The target is a type I restriction modification DNA specificity domain-containing protein from Bacillaceae.

Target sequence: MRITKRRGGVKIDEVAIIKVGQNISRIPDDELNNNIFYTFDDLNFDLTHIDDEYVKKNKNSQSDYLTHRGDIVISFVGTKATVITESNQGKLINQNFAKIIIDDSLMDPYYFCYILNEANQIRKQKLMLMQGSTLPKMTPAILKDLHVNLPNLQKQSLIGRAYFNLCKRQYLLKQQSELEEQFFLKLIQKSDVENN

Starting minibinder sequence: MTEKELNEGIEEAKKLSIEEINEIYREVLENDEAVDYLYKNLGPYIIKVVEESTKSPEASEKFSNVLKGVAVQLQKMIKAAQ

In silico complex, binder last:
């Protein structure tokens, strides 16, 4: 194992191309009115709703500003990444987002999202580079300069899928807890009305 | 709802995914007659089960299972009334 490869890891710029979304001030009005924009709420949906089946790569997705199933998208506001699900394909990304085009031979898309969102070594780098912001915003320049140590692709796939399935599990359990509360509160509210 | 029917609902709920249970809850919550039936027939029991639910992890799980079983049976009532 070469010592230089273990020092600092791989730079994101070496394994990914960052394609920033379209500036909405430069989109013609007719195109603006005819498109649905990808939102941060859509990103959170995709992060918590991993498709159960294989994700088919769409080679044409690299050439436009629309979301396609399997694309990696990052929000620069809130500094969060996801893999696009079928539910959110065909939406226009603006300059607050970017598509991330990875080298598939080196990096798993779900693992990339995990390291950006949660990895301690990346979190430390983000904090150092984004100091002083109460609403931290990732930039393409900061993202390109991040370094990661990459395990083999099989391990990346296991970790990345585990992460997204954990996100889905936690989302569903939170929804269930809220629904159970609503259900029980209706009983209490009914009891209060019946006594009055 | 009989205790037998509740237990059948609990056993059915164990076979459902979290997402399927959540959808049943949403459907039942939208039907005021189903909630009224629950209150009139099972209210004191459910209130007692929630009181016990803070006493142990096992009791907490029982509360959740009872609520799911009730929701399953109420969904059946909604479908039967359609």
């Amino acid at each position: 194992m070469r010592i230089t490869k273990r020092r600092g890891g791989v730079k994101i710029d070496e394994v990914a191309i960052i394609k920033v979304g379209q500036n909405i001030s430069r989109i013609p009005d007719d195109e603006l009115n005819n498109n649905i924009f990808y939102t941060f709420d859509d990103l959170n949906f995709d992060l918590t709703h991993i498709d159960d089946e294989y994700v088919k790569k769409n080679k044409n997705s690299q050439s436009d500003y629309l979301t396609h199933r399997g694309d990696i998208v990052i929000s620069f506001v809130g500094t969060k990444a996801t893999v696009i699900t079928e539910s959110n394909q065909g939406k226009l990304i603006n300059q607050n987002f970017a598509k991330i085009i990875i080298d598939d031979s080196l990096m798993d898309p779900y693992y990339f999202c995990y390291i950006l969102n949660e990895a301690n070594q990346i979190r430390k780098q983000k904090l150092m580079l984004m100091q002083g912001s109460t609403l931290p915003k990732m930039t393409p320049a900061i993202l390109k300069d991040l370094h990661v140590n990459l395990p083999n692709l099989q391990k990346q796939s296991l970790i990345g899928r585990a992460y997204f399935n954990l996100c889905k599990r936690q989302y569903l359990l939170k929804q269930q807890s809220e629904l159970e509360e609503q259900f029980f509160l209706k009983l209490i509210q009914k009891s209060d009305v019946e006594n009055n | 709802m009989t205790e037998k029917e509740l237990n059948e609902g609990i056993e059915e709920a164990k076979k459902l995914s979290i997402e399927e249970i959540n959808e049943i809850y949403r459907e039942v919550l939208e039907n005021d007659e189903a909630v009224d039936y629950l209150y009139k027939n099972l209210g004191p029991y459910i209130i007692k089960v929630v009181e016990e639910s803070t006493k142990s992890p096992e009791a907490s799980e029982k509360f959740s299972n009872v609520l799911k079983g009730v929701a399953v049976q109420l969904q059946k009532m909604i479908k039967a009334a359609q």

All structures and binding outcomes here are computed predictions, with no experimental measurements behind them.

## Trial 1: Y39R

Is the Y39R variant predicted to bind the target more strongly? No, it appears comparable. Tyr39, in binder helix 3, lies against the target's Lys190, Ser191 and Glu194, whereas arginine keeps only the Lys190 contact. The ring's wider reach seems dispensable, and the starting sequence remains the working design.

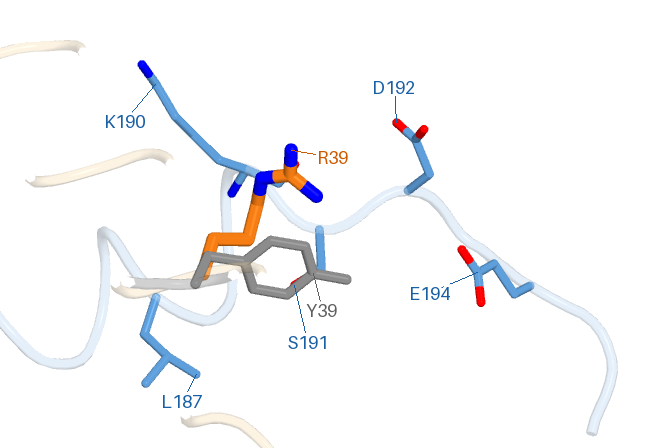
Y39R, with the old side chain in gray, the new one in orange and target residues, including Lys190, Ser191 and Glu194, in blue. Here and below, any dashes link polar atoms that lie close in one sampled model; the text counts only contacts that most of the models share.

## Trial 2: I47F

How does I47F alter the way the binder recognises the target? Predicted recognition is essentially unchanged. Ile47, in binder helix 3, touches the target's Phe184, and the larger phenylalanine also reaches Leu187 and Ser191. Losses elsewhere, including the hydrogen bond from binder Ser64 to target Glu180, may offset the extra packing. The change is not kept.

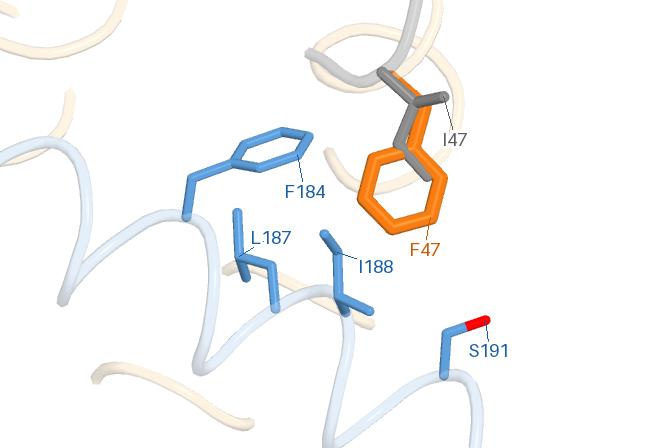
I47F beside the target's Phe184, Leu187, Ile188 and Ser191.

## Trial 3: L67R

How does the L67R variant fare compared with the working design? It is predicted to fare about equally. Leu67, in binder helix 4, rests on the target's Glu180 and Phe183. Arginine forms a salt bridge with Glu180 but leaves Phe183, apparently an even trade of hydrophobic packing for charge pairing. Leucine stays.

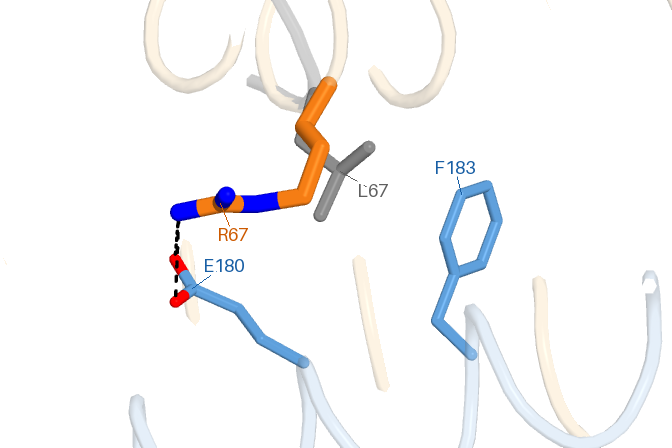
L67R with the target's Glu180 and Phe183.

## Trial 4: L74M

Is the L74M variant a stronger binder than the working design? No, the two are computed to be roughly equivalent. At this position in binder helix 4, leucine and methionine both touch the target's Phe183, which seems to accept either hydrophobic side chain. The working design is unchanged.

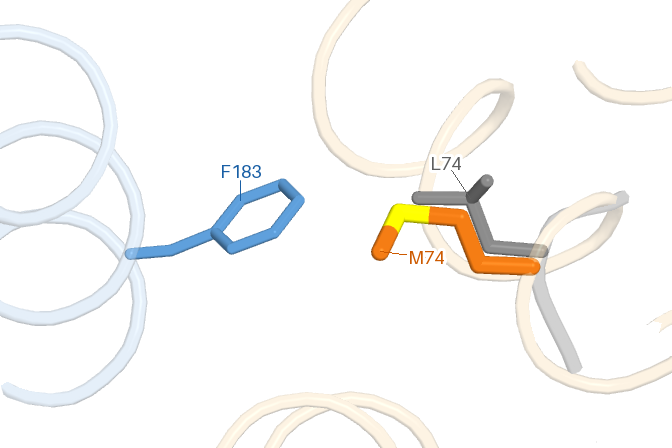
L74M next to the target's Phe183.

## Trial 5: I18K and L74Y

Is the variant with I18K and L74Y an improvement for binding the target? No, it is predicted to be a large step backward. In the working design, Ile18 of helix 2 sits against the target's Leu172 and Leu173, while binder Leu74 meets target Phe183. A charge beside the leucines or a bulky ring beside Phe183 could be harmful, but the variant cannot be placed reliably on the target, so the cause is unresolved. Neither change is kept.

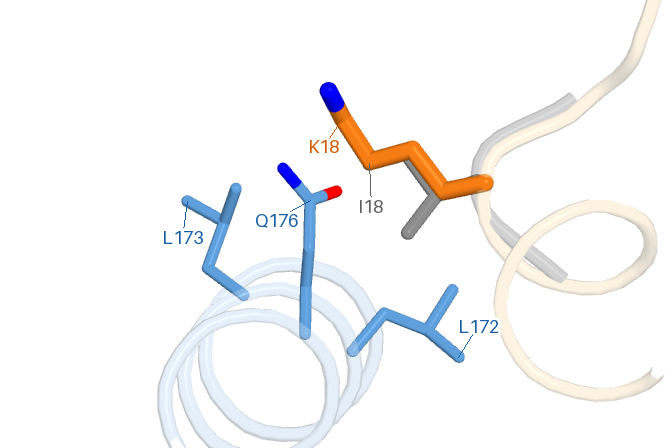
I18K near the target's Leu172, Leu173 and Gln176.

## Trial 6: K68H

Does K68H reduce how well the binder holds onto the target? No, the modelled hold is about the same. Lys68, in binder helix 4, only grazes the target's Gln176 and Glu180, while histidine hydrogen-bonds to both. However, binder Tyr25 loses its own hydrogen bond to Glu180, which may cancel the gain. Lysine stays.

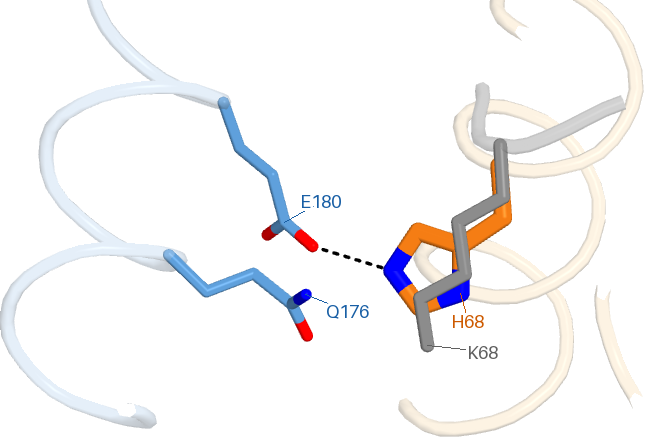
K68H with the target's Gln176 and Glu180.

## Trial 7: R26A and K68T

Is the variant with R26A and K68T predicted to bind more strongly? No, it appears to bind far more weakly. Arg26, in binder helix 2, lies along the target's Leu179, and binder Lys68 is near target Glu180. Both changes shorten a side chain and remove a positive charge. With no dependable model of the complex, neither can be singled out, and both are dropped.

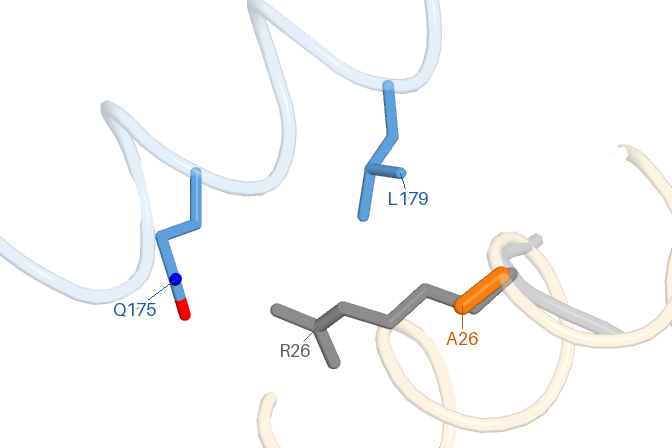
R26A beside the target's Gln175 and Leu179.

## Trial 8: I46Y

How does I46Y affect recognition of the target? Computed recognition stays much as it is. Ile46, in binder helix 3, contacts the target's Phe184 and Leu187, and tyrosine extends this to Ile188 and Ser191. Binder Tyr25 again loses its hydrogen bond to target Glu180. As with I47F, covering more surface brings no evident benefit, and the change is set aside.

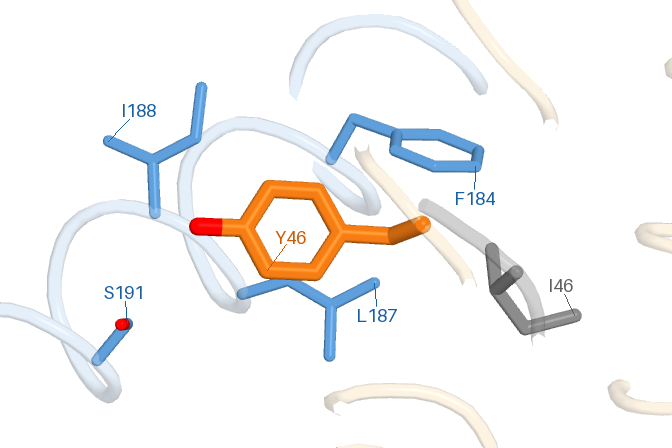
I46Y among the target's Phe184, Leu187, Ile188 and Ser191.

## Trial 9: E19I and D32N

How does the variant with E19I and D32N fare against the target? It is predicted to fare worse than the working design. Glu19, in binder helix 2, brushes the target's Leu172, and Asp32, in binder helix 3, forms a salt bridge with target Lys186. Neutral asparagine would forfeit that charge pairing, but the variant's placement is uncertain and either change could be responsible. Neither goes forward.

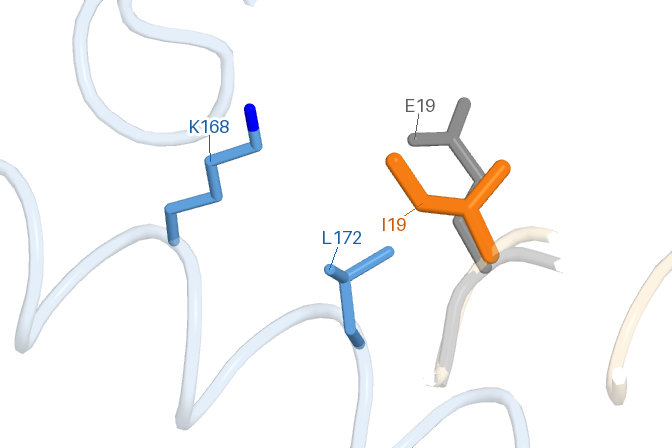
E19I near the target's Lys168 and Leu172.

## Trial 10: Y39I

Is the Y39I variant a stronger binder than the working design? No, it is expected to be weaker. Binder Tyr39 faces a polar patch formed by the target's Lys190, Ser191 and Glu194, where arginine is tolerated. A branched, wholly hydrophobic side chain may suit that setting less well, though there is no trustworthy bound structure to confirm this. Tyrosine stays.

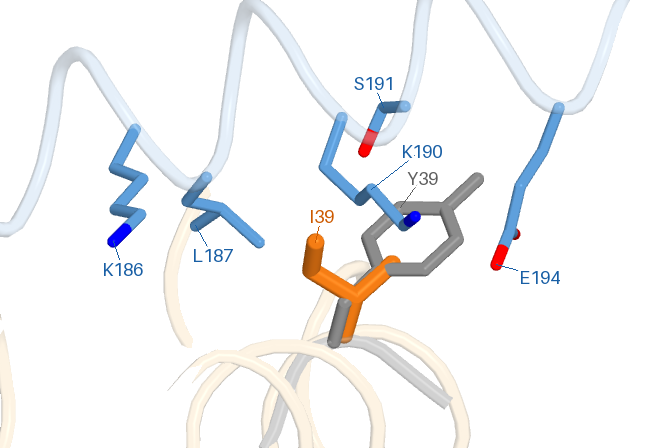
Y39I with target residues including Lys190, Ser191 and Glu194.

## Trial 11: V50G

Is the V50G variant an improvement over the working design? Yes, it is a predicted improvement. Val50, in binder helix 3, presses against the target's Phe184, which glycine scarcely reaches. No new contact explains the gain, although removing the side chain might relieve crowding around the ring. V50G joins the working design.

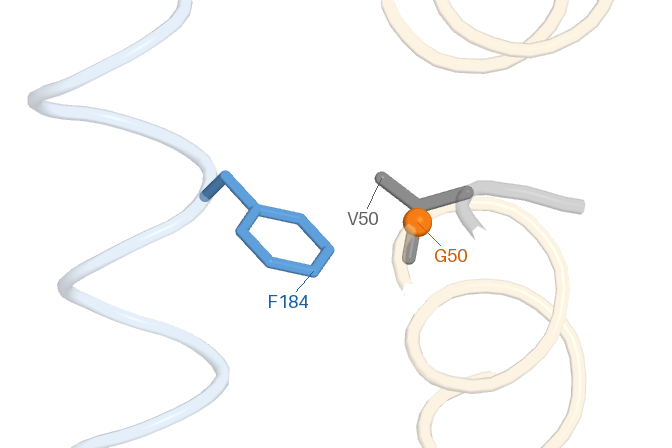
V50G next to the target's Phe184.

## Trial 12: V35M

Does V35M reduce the binder's hold on the target? No, the predicted hold becomes firmer. Val35, in binder helix 3, touches only the target's Lys186, while methionine also reaches Phe183 and Lys190. Its longer, flexible side chain probably fills space that valine leaves open. Binder Ile47 also gains contact with target Leu187, and V35M is carried forward.

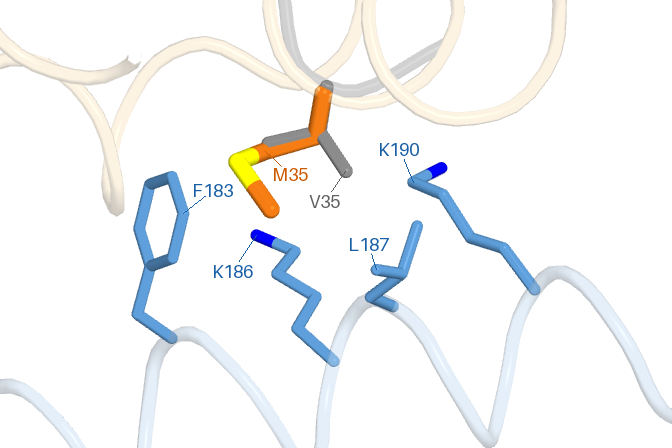
V35M among the target's Phe183, Lys186, Leu187 and Lys190.

## Trial 13: I21L and V70A

Is the variant with I21L and V70A predicted to bind more strongly? Yes, it appears to. Position 21, in binder helix 2, only skims the target's Gln176 with either side chain, and position 70, in binder helix 4, still touches target Phe183 as alanine. Elsewhere, target Glu180 gains a salt bridge with binder Lys68 and loses its hydrogen bond with binder Ser64. The helices may settle differently, but the credit cannot go to either change alone. Both enter the working design.

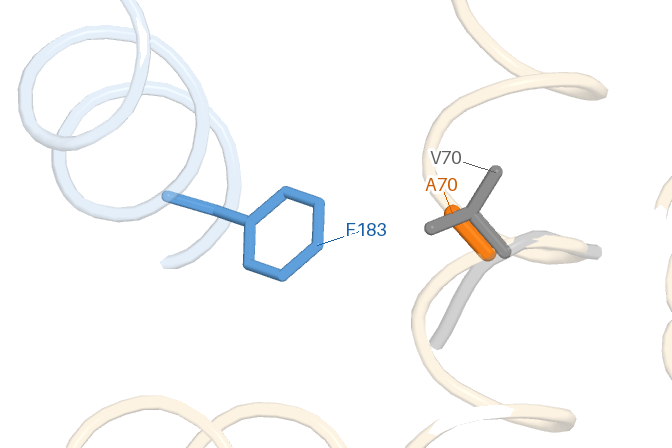
V70A beside the target's Phe183.

## Trial 14: D36P and Y39F

How do D36P and Y39F alter recognition of the target? Predicted recognition worsens. Asp36, in binder helix 3, makes a salt bridge with the target's Lys190, which proline hardly contacts, and binder Asp32 also loses its bridge to that lysine. Binder Phe39 keeps tyrosine's contacts with target Lys190 and Ser191 and adds Leu187 and Glu194. Lost charge pairing and proline's strain on a helix are plausible causes, though the changes are not tested separately. Both are dropped.

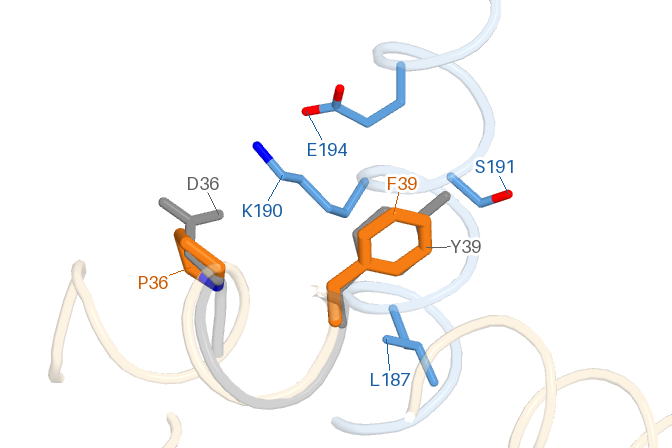
D36P and Y39F with the target's Leu187, Lys190, Ser191 and Glu194.

## Trial 15: Y25R

How does the Y25R variant fare compared with the working design? It is computed to fare far worse. Tyr25, in binder helix 2, lies across the target's Leu179, Glu180 and Phe183 and hydrogen-bonds to Glu180. Arginine forms a salt bridge with Glu180 but abandons Phe183. Binder Lys68 loses its bridge to Glu180, and binder Asn22 its hydrogen bond to target Gln176. The new charge pair seems a poor substitute for the ring and the network around it, so tyrosine stays.

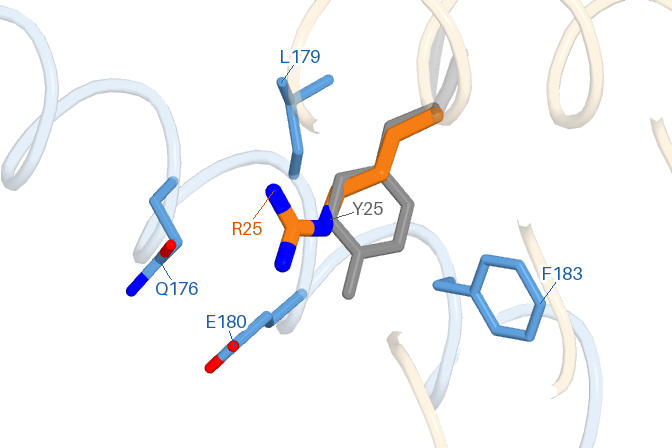
Y25R among the target's Gln176, Leu179, Glu180 and Phe183.

## Trial 16: K68T

Is the K68T variant a stronger binder than the working design? No, it is predicted to be weaker. Binder Lys68 now pairs with the target's Glu180, whereas threonine makes no lasting target contact. The hydrogen bond from binder Tyr25 to Glu180 also disappears. Since histidine reaches Glu180 and is tolerated in trial 6, threonine may simply be too short. The change is not kept.

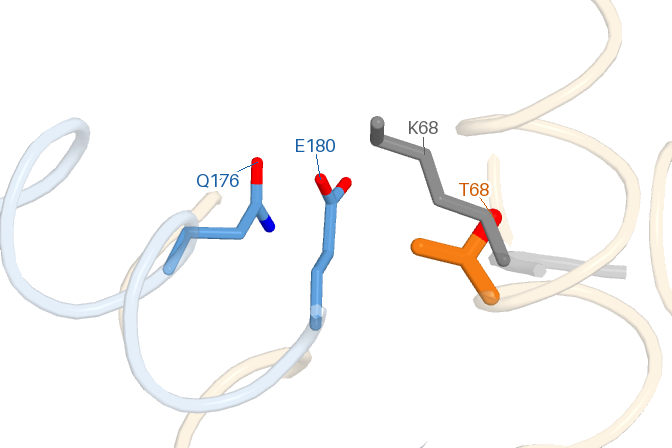
K68T near the target's Gln176 and Glu180.

## Trial 17: Y39S

Is the Y39S variant an improvement for binding the target? No, it is predicted to be on par. Binder Tyr39 rests on the target's Lys190 and Ser191, which serine only brushes, while binder Met35 and Asp36 gain packing against Lys190. Taken with the arginine and isoleucine variants, this suggests that polarity matters more than size here. The working design keeps tyrosine.

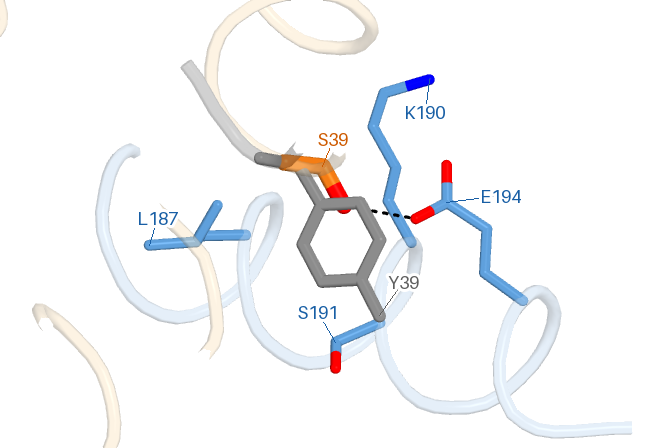
Y39S with the target's Leu187, Lys190, Ser191 and Glu194.

## Trial 18: L21Y

Does L21Y reduce how well the binder holds onto the target? Yes, the modelled hold is greatly reduced. Like leucine, tyrosine at binder position 21 makes only glancing contact with the target's Gln176. Yet binder Asn22 loses its hydrogen bond to Gln176, and binder Tyr25 and Lys68 lose their polar links to target Glu180. The bulky ring may push its neighbours out of position. Leucine stays.

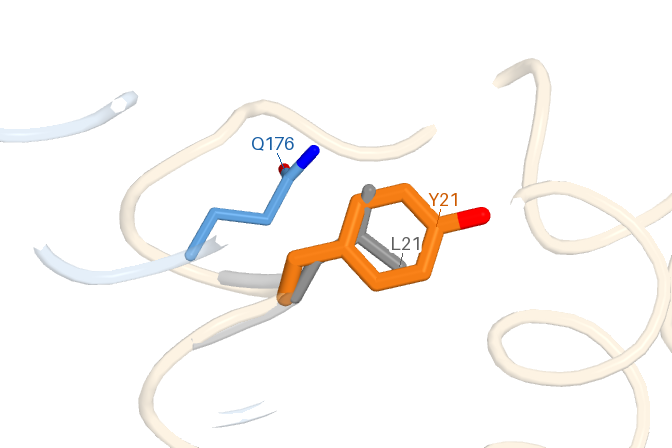
L21Y beside the target's Gln176.

## The resulting design

The best design is that of trial 13, which carries I21L, V35M, V50G and V70A. It is predicted to bind far better than the starting sequence, and its interface is modelled with confidence.

Final sequence: MTEKELNEGIEEAKKLSIEELNEIYREVLENDEAMDYLYKNLGPYIIKVGEESTKSPEASEKFSNVLKGAAVQLQKMIKAAQ

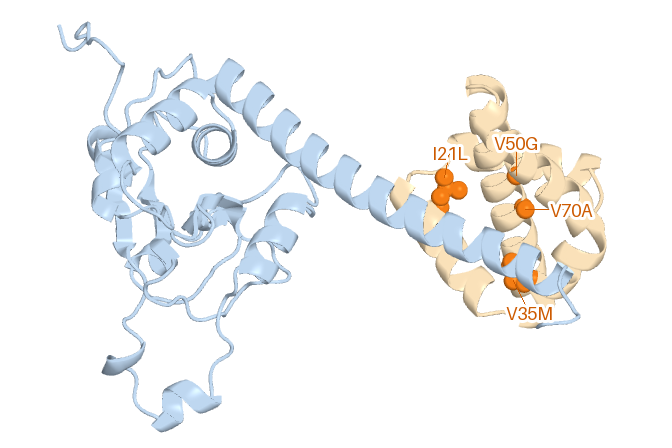
The whole final complex, with the target in pale blue, the binder in pale orange and the side chains that differ from the start as orange spheres.

## What this target wants from a binder

The predictions favor hydrophobic cover along the target's helix, centred on Phe183, Phe184 and Leu187. The binder's Tyr25, Val28, Leu29, Met35, Leu38, Leu67 and Leu74 gather around Phe183, while its Ile46, Ile47 and Phe63 cover the neighbouring patch. Farther along, binder Ile18 meets target Leu172 and Leu173. Fit seems to count for more than bulk: the favored binder has flexible methionine at 35, glycine at 50, and leucine at 21 together with alanine at 70, whereas aromatic rings at 46 or 47 bring no gain.

Beside this packing, the predictions favor an intact polar network. Binder Asn22 hydrogen-bonds to target Gln176, binder Tyr25 and Lys68 engage target Glu180, and binder Asp32 and Asp36 pair with target Lys190. Binder position 39 accepts polar side chains of quite different sizes.

The single changes predicted to weaken binding are arginine at 25 and tyrosine at 21, both severely, along with threonine at 68 and isoleucine at 39. The pairs I18K with L74Y, R26A with K68T, E19I with D32N, and D36P with Y39F are also disfavored, the first two strongly, although each partner's share of the loss is unknown.